The target is a DUF2249 domain-containing protein from Bacteroidota.

Target sequence: MKTPQTLDVTLIEPRLKHPTIFEYFDALVPDESFIIDNDHDPKPLYYELLAERGDIFTWDYLEKGPERFKVSIRKNKVDPNSSASGAPSTDEQKAQLIKEKGVQFRCGN

Starting minibinder sequence: PSPETRRYMEEAKRYAREKYGVELSGTMSEIFRDFAFVLDENYEKYSEEDDAFLKSFMNVYIAWKKQQ

Co-folded model of the target and the binder:
Amino acid sequence: MKTPQTLDVTLIEPRLKHPTIFEYFDALVPDESFIIDNDHDPKPLYYELLAERGDIFTWDYLEKGPERFKVSIRKNKVDPNSSASGAPSTDEQKAQLIKEKGVQFRCGN
Amino acid sequence: PSPETRRYMEEAKRYAREKYGVELSGTMSEIFRDFAFVLDENYEKYSEEDDAFLKSFMNVYIAWKKQQ
């Protein structure tokens, strides 16, 4: 039983916040979660994650303001009947490839 | 991109400029990501209107990605 890691988003440079959260999400194996801890509702991130990764995660507010917002983000289990078993790559390898593309693009500001 | 997608990109650019004074440019992916960043940076002003617009933009963006 892993305890989920907590990422304090307020300690991350603004332009790196969402790329860093994406790195943590991509590193999750199915049914694993992490917590983001923020000083405001991270609702724009919810839409960005849904757009970029699809409806494969669960978003649960553990604390909902007014001063702190904590959200548990869980990568959903893969249903054996709905996906091919024995996929050759891990979620970590996929996350690494996306991170390389995303980091360069996001840092270009 | 379809005519509808292009109209939505222009609408998102106008919305960001008029409400937040920010000029967005680039690809569909860049504009969507930068729009989300602008809304997060301006979280004290984040409204139901902003939420509805970003949700709609997300749906258009998802549809566009499937066509690529």

All structures and outcomes here are computed, with each effect judged by a predicted score for the interface and nothing measured in a laboratory.

## Position 58

Q: In the starting design, our first incumbent, Met58 of helix 3 lies against the target's Tyr47, Leu50 and Ala51. What happens with leucine in place of Met58?

A: The variant ranks lower and is dropped. Leucine keeps target Leu50 and Ala51 but misses Tyr47, and the binder's Ile62 loses Ala51. Methionine's longer, flexible chain probably spans this hydrophobic patch better.

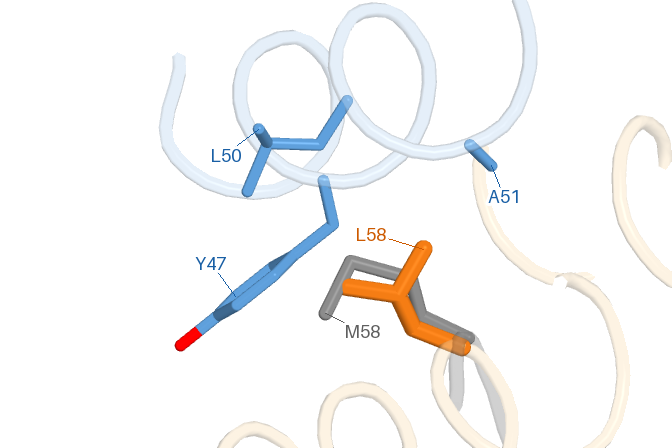
Leucine in place of Met58 near target Tyr47, Leu50 and Ala51, with the old side chain gray, the new one orange and target residues blue. In every panel, a dashed line is a polar contact in that particular model; only those that persist from model to model count as bonds in the text.

## Position 40

Q: The binder's Asp40, in helix 2, touches target His18, His40 and Pro44 and hydrogen-bonds to that His40. How does glutamine in place of Asp40 fare?

A: It is inferior by the score, so aspartate stays. Glutamine retains only the Pro44 contact, and the binder's Tyr46 loses target Lys43. A short, negatively charged side chain may suit these histidines better than a longer, neutral one.

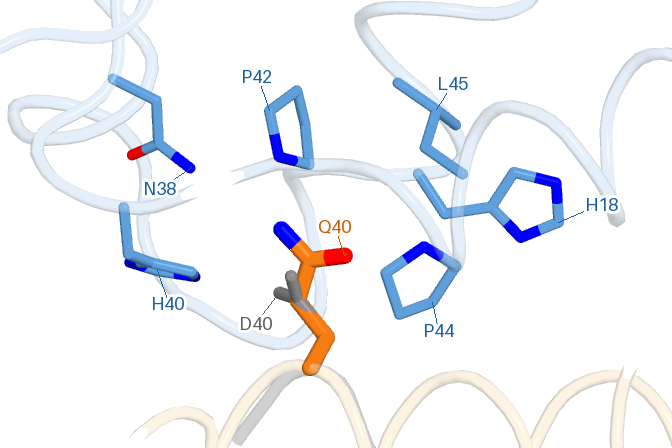
Glutamine in place of Asp40, with target His18, His40 and Pro44.

## Position 36

Q: Ala36, in binder helix 2, only grazes target Pro44 and Glu48. What does valine in place of Ala36 do?

A: This variant ranks higher and becomes the incumbent. Valine rests against both residues, its two extra methyl groups probably filling a small gap beside the proline ring and the glutamate's carbon chain.

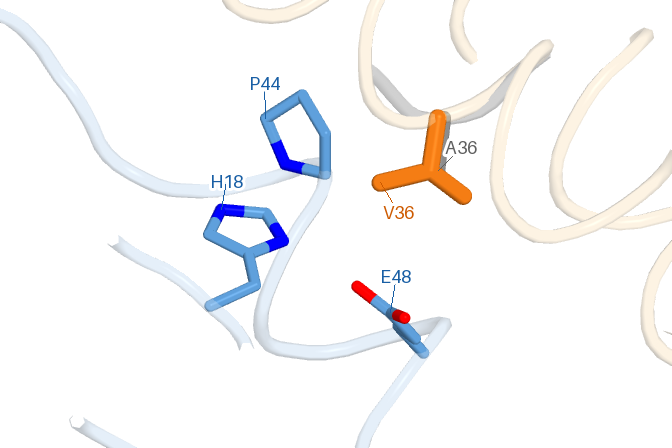
Valine in place of Ala36, with target His18, Pro44 and Glu48.

## Positions 40 and 54

Q: The incumbent's Asp40 hydrogen-bonds to target His40, while Leu54 in helix 3 contacts target Pro44 and Tyr47. What follows from tyrosine in place of Asp40 and alanine in place of Leu54?

A: The pair ranks far lower and is discarded. Tyrosine reaches target His18, His40, Pro42 and Pro44, with hydrogen bonds to Asn38 and, through backbone, His40. Alanine keeps only Tyr47. The binder repositions, and its Phe37 loses target Arg15. The ring may force that movement, or alanine may leave a hollow.

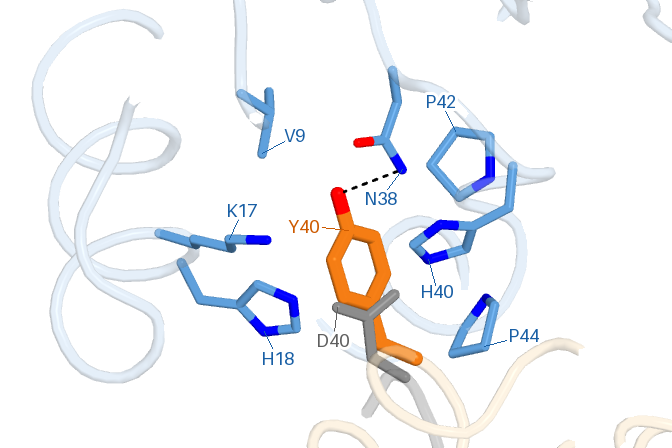
Tyrosine in place of Asp40, with target His18, Asn38, His40, Pro42 and Pro44.

## Positions 40 and 43

Q: Both Asp40 and the binder's loop residue Tyr43 meet target His40, the former through a hydrogen bond. Where does leucine in place of Asp40, with histidine in place of Tyr43, rank?

A: Far below the incumbent, which stays. Leucine contacts target Pro42 and Pro44 and makes a backbone hydrogen bond with His40, which the new histidine also touches. The binder settles differently, losing its Phe37 contact with target Arg15 and its Met58 contact with target Ala51. Removing aspartate is a plausible cause, though neither mutation is isolated.

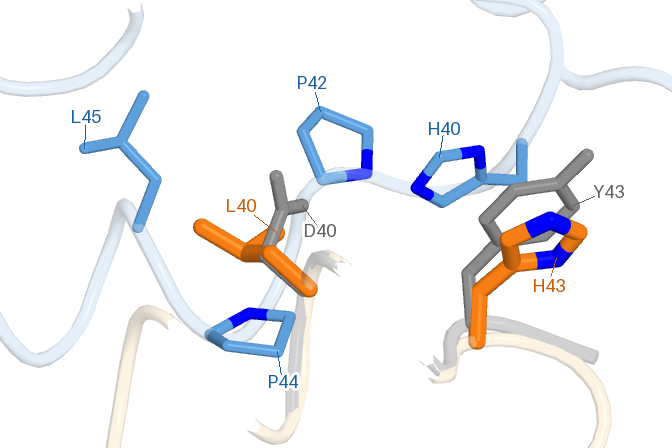
Leucine in place of Asp40 and histidine in place of Tyr43 near target His40, Pro42 and Pro44, with the old binder overlaid on the new pose.

## Position 62

Q: Ile62, in binder helix 3, touches target Ala51. Does methionine in place of Ile62 change the ranking?

A: The two rank about level, and isoleucine is kept. Methionine adds target Leu50 to the Ala51 contact, but either hydrophobic side chain seems adequate here.

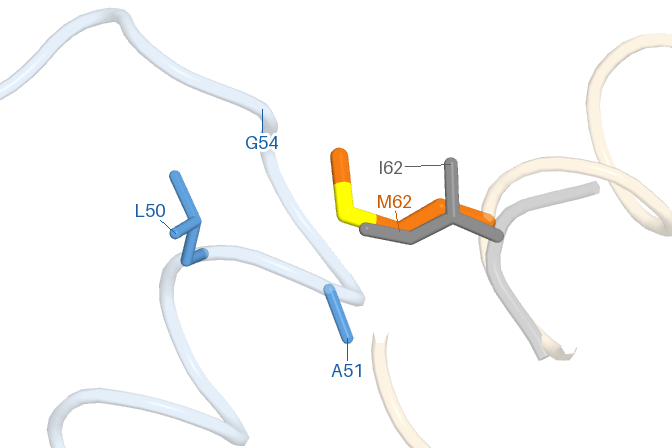
Methionine in place of Ile62, with target Leu50, Ala51 and Gly54.

## Position 43

Q: The ring of binder Tyr43 leans on target His40. How does asparagine in place of Tyr43 compare?

A: It is about even by the score and is not adopted. Asparagine still touches target His40 and hydrogen-bonds to the backbone of Asp41. The binder's Asp40 gains a salt bridge to target Lys17 and further contact with His40. These polar interactions may make up for the missing ring.

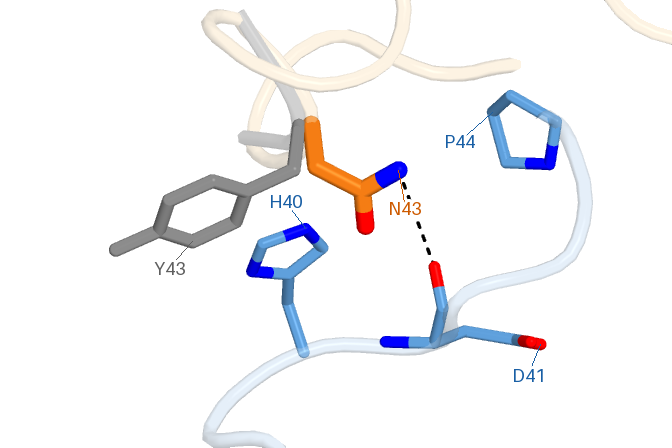
Asparagine in place of Tyr43, with target His40, Asp41 and Pro44.

## Positions 43 and 55

Q: Binder Tyr43 contacts target His40, and Lys55 in helix 3 lies along target Tyr47. What comes of lysine in place of Tyr43 and valine in place of Lys55?

A: The variant ranks lower, leaving the incumbent unchanged. Both contacts survive, the new lysine forms a salt bridge with target Asp39, and binder Asp40 adds a backbone hydrogen bond with target His40. The contacts do not explain the decline.

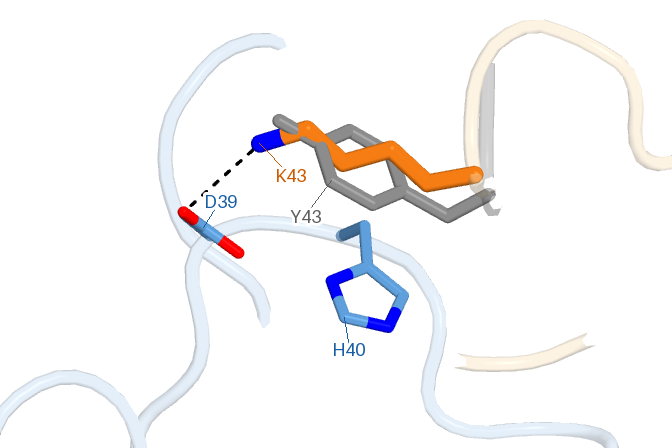
Lysine in place of Tyr43 near target Asp39 and His40, with the old binder superimposed on the new pose.

## Positions 37 and 46

Q: Phe37, in binder helix 2, covers target Pro14 and Arg15, while the loop residue Tyr46 meets target Lys43 and Pro44. What is the effect of tyrosine in place of Phe37 and glutamate in place of Tyr46?

A: The result is far inferior by the score and is set aside. Tyr37 gives up Pro14, touching target His18 and hydrogen-bonding to the Arg15 backbone, while glutamate finds no lasting partner. The binder moves, its Tyr43 trading target His40 for Asp41. The added hydroxyl may displace the ring at 37, but either mutation could be responsible.

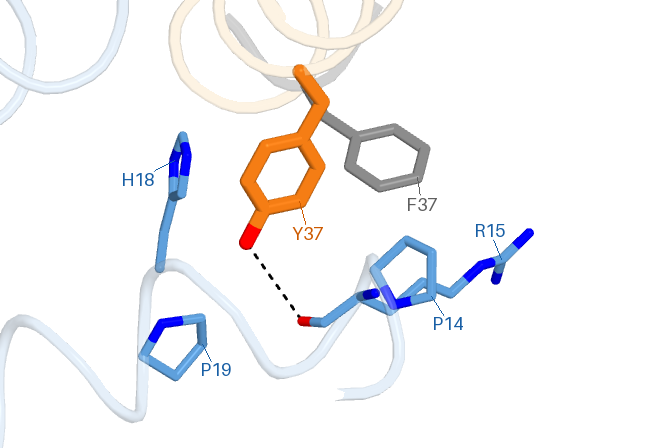
Tyrosine in place of Phe37, with target Pro14, Arg15, His18 and Pro19.

## Positions 37 and 46 again

Q: The incumbent still has Phe37 on target Pro14 and Arg15, and Tyr46 on target Lys43 and Pro44. What about valine in place of Phe37 and alanine in place of Tyr46?

A: This pair ranks lower and is not kept. Neither small side chain stays in touch with the target. Salt bridges appear from binder Arg33 to target Glu52 and from binder Asp40 to target Lys17, but apparently cannot offset the lost packing.

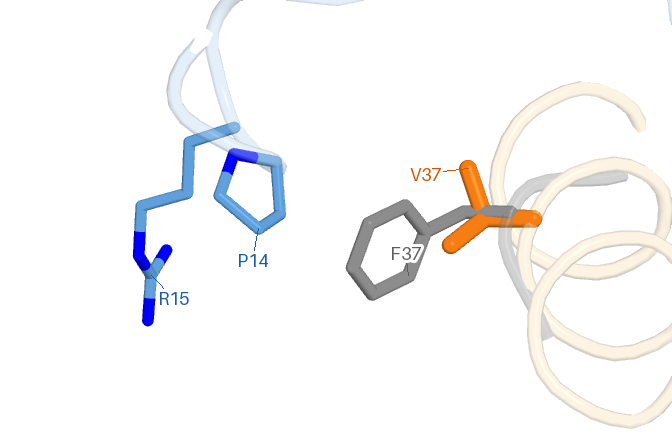
Valine in place of Phe37, with target Pro14 and Arg15.

## Positions 54 and 65

Q: In binder helix 3, Leu54 contacts target Pro44 and Tyr47, and Lys65 makes a salt bridge with target Glu52 and a hydrogen bond to the Ala51 backbone. How does methionine in place of Leu54 fare alongside tyrosine in place of Lys65?

A: By the score it is inferior, so the incumbent holds. Methionine keeps only Tyr47, tyrosine has no consistent contact, and the binder shifts, bringing its Leu39 onto target Pro44. As with alanine at 54, lost proline contact accompanies the movement, suggesting that leucine helps seat the binder, though both variants carry a second mutation.

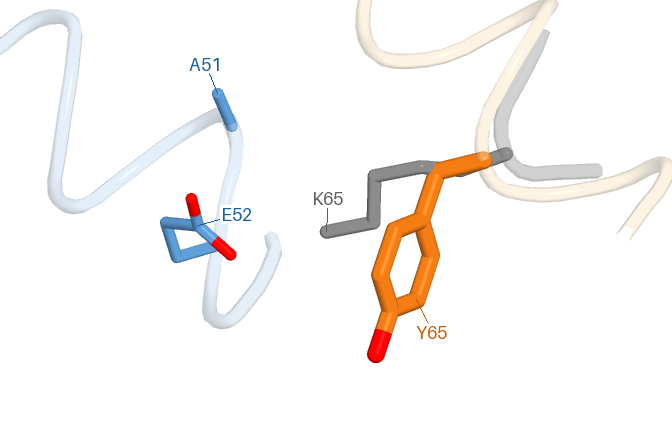
Tyrosine in place of Lys65, with target Ala51 and Glu52.

## Positions 46 and 65

Q: Binder Tyr46 touches target Lys43 and Pro44, and Lys65 bonds with target Ala51 and Glu52. What happens with asparagine in place of Tyr46 and leucine in place of Lys65?

A: The ranking hardly changes, and the incumbent remains. Asparagine lets go of the target and leucine only brushes Ala51, while binder Asp40 gains a backbone hydrogen bond with target His40. Both original residues therefore look dispensable, which points tentatively to the Phe37 and Leu54 mutations in the preceding pairs.

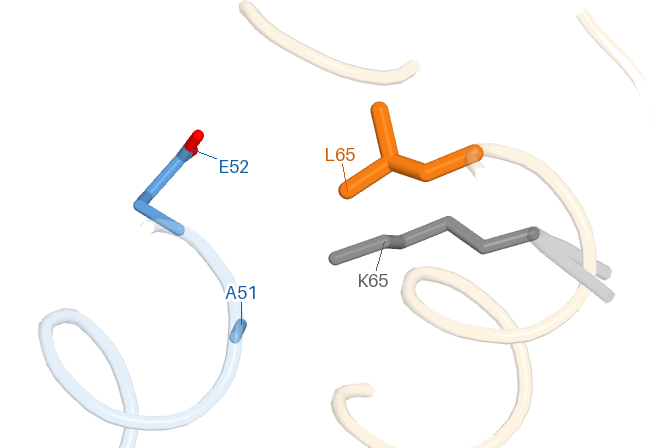
Leucine in place of Lys65, with target Ala51 and Glu52.

## Positions 36 and 61

Q: Binder Val36 sits against target Pro44 and Glu48. Tyr61, in helix 3, contacts target Ala51 and Glu52 and hydrogen-bonds to the latter. Where does tryptophan in place of Val36, with serine in place of Tyr61, rank?

A: It ranks far lower and is dropped. Tryptophan keeps Glu48 but exchanges Pro44 for Tyr47, and serine falls short of the target. Binder Phe37 loses target Arg15, and Lys65 loses its hydrogen bond to target Ala51. Crowding at 36 and a vacancy at 61 could both contribute.

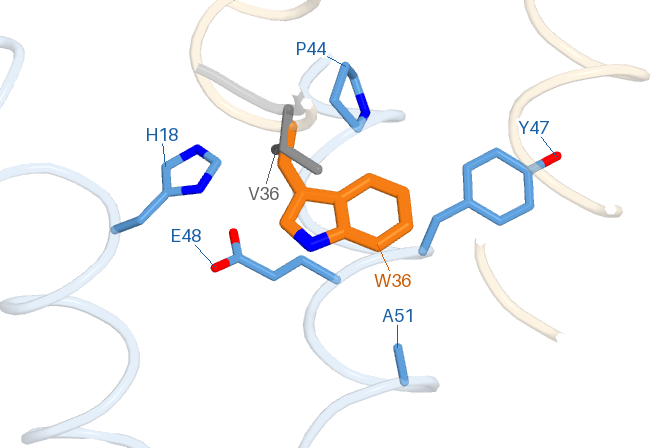
Tryptophan in place of Val36, with target Pro44, Tyr47 and Glu48.

## Positions 36 and 62

Q: Val36 contacts target Pro44 and Glu48, and Ile62 contacts target Ala51. What does leucine in place of Val36 do together with asparagine in place of Ile62?

A: The incumbent is far superior by the score and stays. Leucine keeps both partners, but binder Phe32 loses target Glu48 and Leu54 loses target Pro44, which Leu39 now touches. Asparagine only skims Ala51. Leucine may crowd its neighbours, or a polar amide may suit the nonpolar spot poorly.

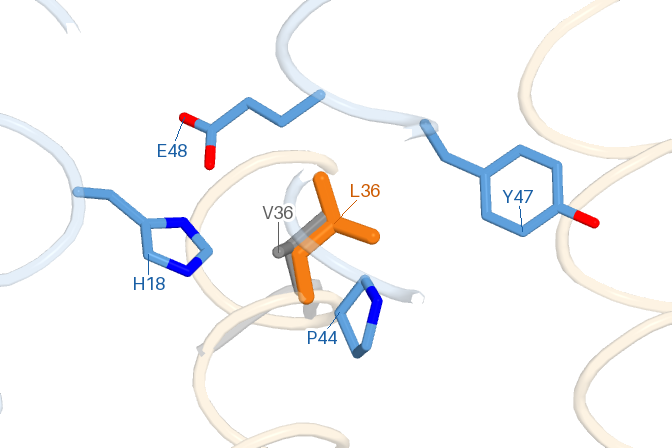
Leucine in place of Val36, with target Pro44, Tyr47 and Glu48.

## Another mutation at position 40

Q: The binder's Asp40 hydrogen-bonds to the target's His40. How does histidine in place of Asp40 compare?

A: It ranks far lower, and aspartate is retained. The new histidine touches target His18, His40 and Pro44 and still hydrogen-bonds to His40, while binder Tyr43 gains target Asp41 and Pro44. The hydrogen bond alone is evidently not enough. Every replacement tried here is larger and lacks the negative charge, so size, charge or both probably matter.

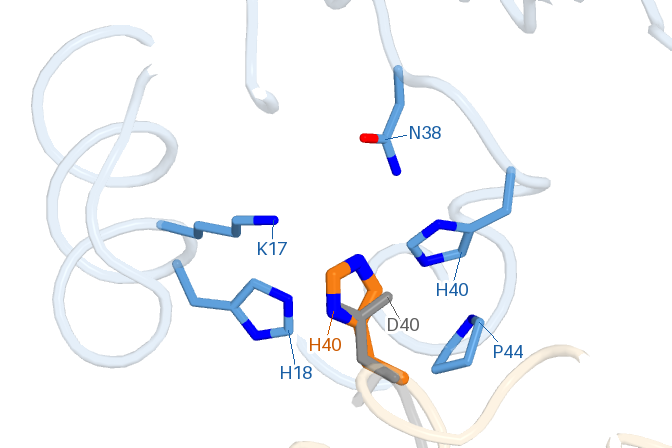
Histidine in place of Asp40, with target Lys17, His18, His40 and Pro44.

## Positions 1 and 15

Q: Neither Pro1, at the binder's tip, nor Tyr15, in helix 1, makes regular contact with the target. What follows from glutamine in place of Pro1 and arginine in place of Tyr15?

A: The variant is superior by the score and becomes the incumbent, carrying both mutations along with Val36. Neither new residue engages the target, but binder Arg33 gains a salt bridge with target Glu52. That bridge also appeared in a lower-ranking variant, so it may not be the whole explanation. The effect is presumably indirect and cannot be assigned to either mutation.

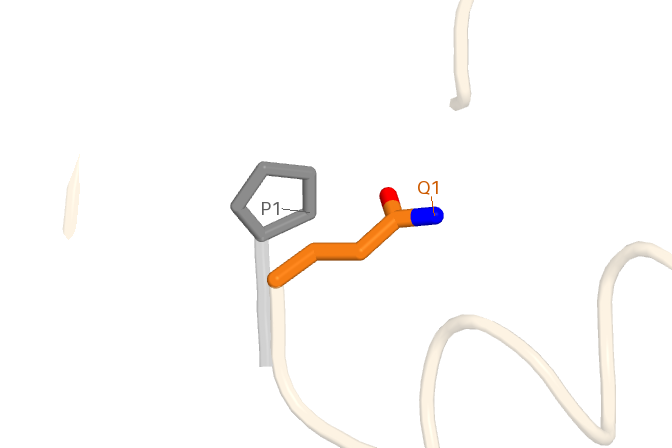
Glutamine in place of Pro1, with no target residue near enough to show.

## Positions 43 and 51

Q: Binder Tyr43 touches target His40. Asp51, in helix 3, forms a salt bridge with target Lys43 and both touches and hydrogen-bonds to target Tyr47. What comes of phenylalanine in place of Tyr43 and leucine in place of Asp51?

A: The variant roughly ties with the incumbent and is not adopted. Phenylalanine keeps target His40, and leucine lies against target Lys43 and Pro44, while binder Tyr46 loses Lys43. Nonpolar contact may compensate for the lost polar bonds.

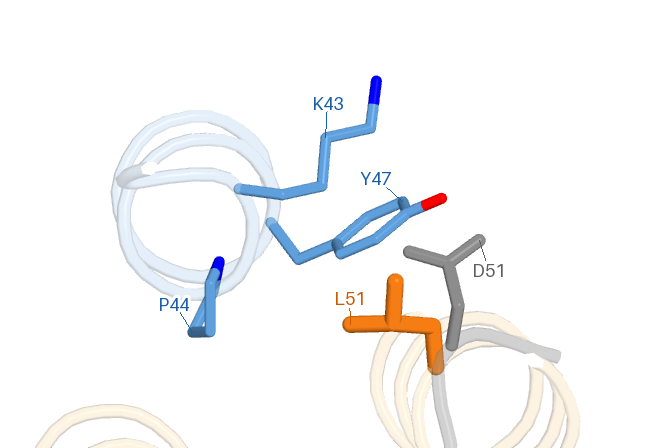
Leucine in place of Asp51, with target Lys43, Pro44 and Tyr47.

## The final design

The best design overall has glutamine in place of Pro1, arginine in place of Tyr15 and valine in place of Ala36. It ranks far higher than the starting design, and its interface is predicted with confidence.

Final sequence: QSPETRRYMEEAKRRAREKYGVELSGTMSEIFRDFVFVLDENYEKYSEEDDAFLKSFMNVYIAWKKQQ

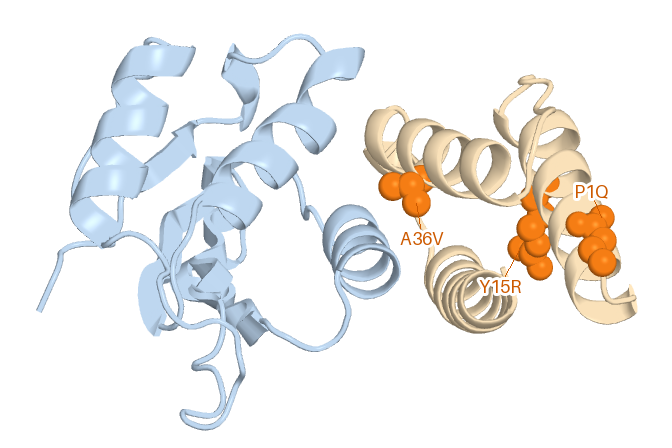
The whole final complex, with the target pale blue, the binder pale orange and the side chains that differ from the start as orange spheres.

## What this target wants

The predictions favor close nonpolar packing by binder helices 2 and 3 along the target helix bearing Pro44, Tyr47 and Ala51. Single mutations give the clearest preferences: valine over alanine at 36, methionine over leucine at 58, and small, acidic aspartate at 40, facing target His40.

Paired mutations suggest, less firmly, keeping binder Phe37 over target Pro14 and Arg15, Leu54 on target Pro44 and Tyr47, Tyr61 by target Ala51 and Glu52, and isoleucine or methionine at 62. Binder positions 43, 46, 51 and 65 tolerate some substitutions, and mutations away from the interface can help.

The predictions disfavor larger, uncharged residues at 40 and, tentatively, anything bigger than valine at 36 or a polar residue at 62. They also caution against trading a snug fit for extra hydrogen bonds or salt bridges, since several variants gain these and still rank lower.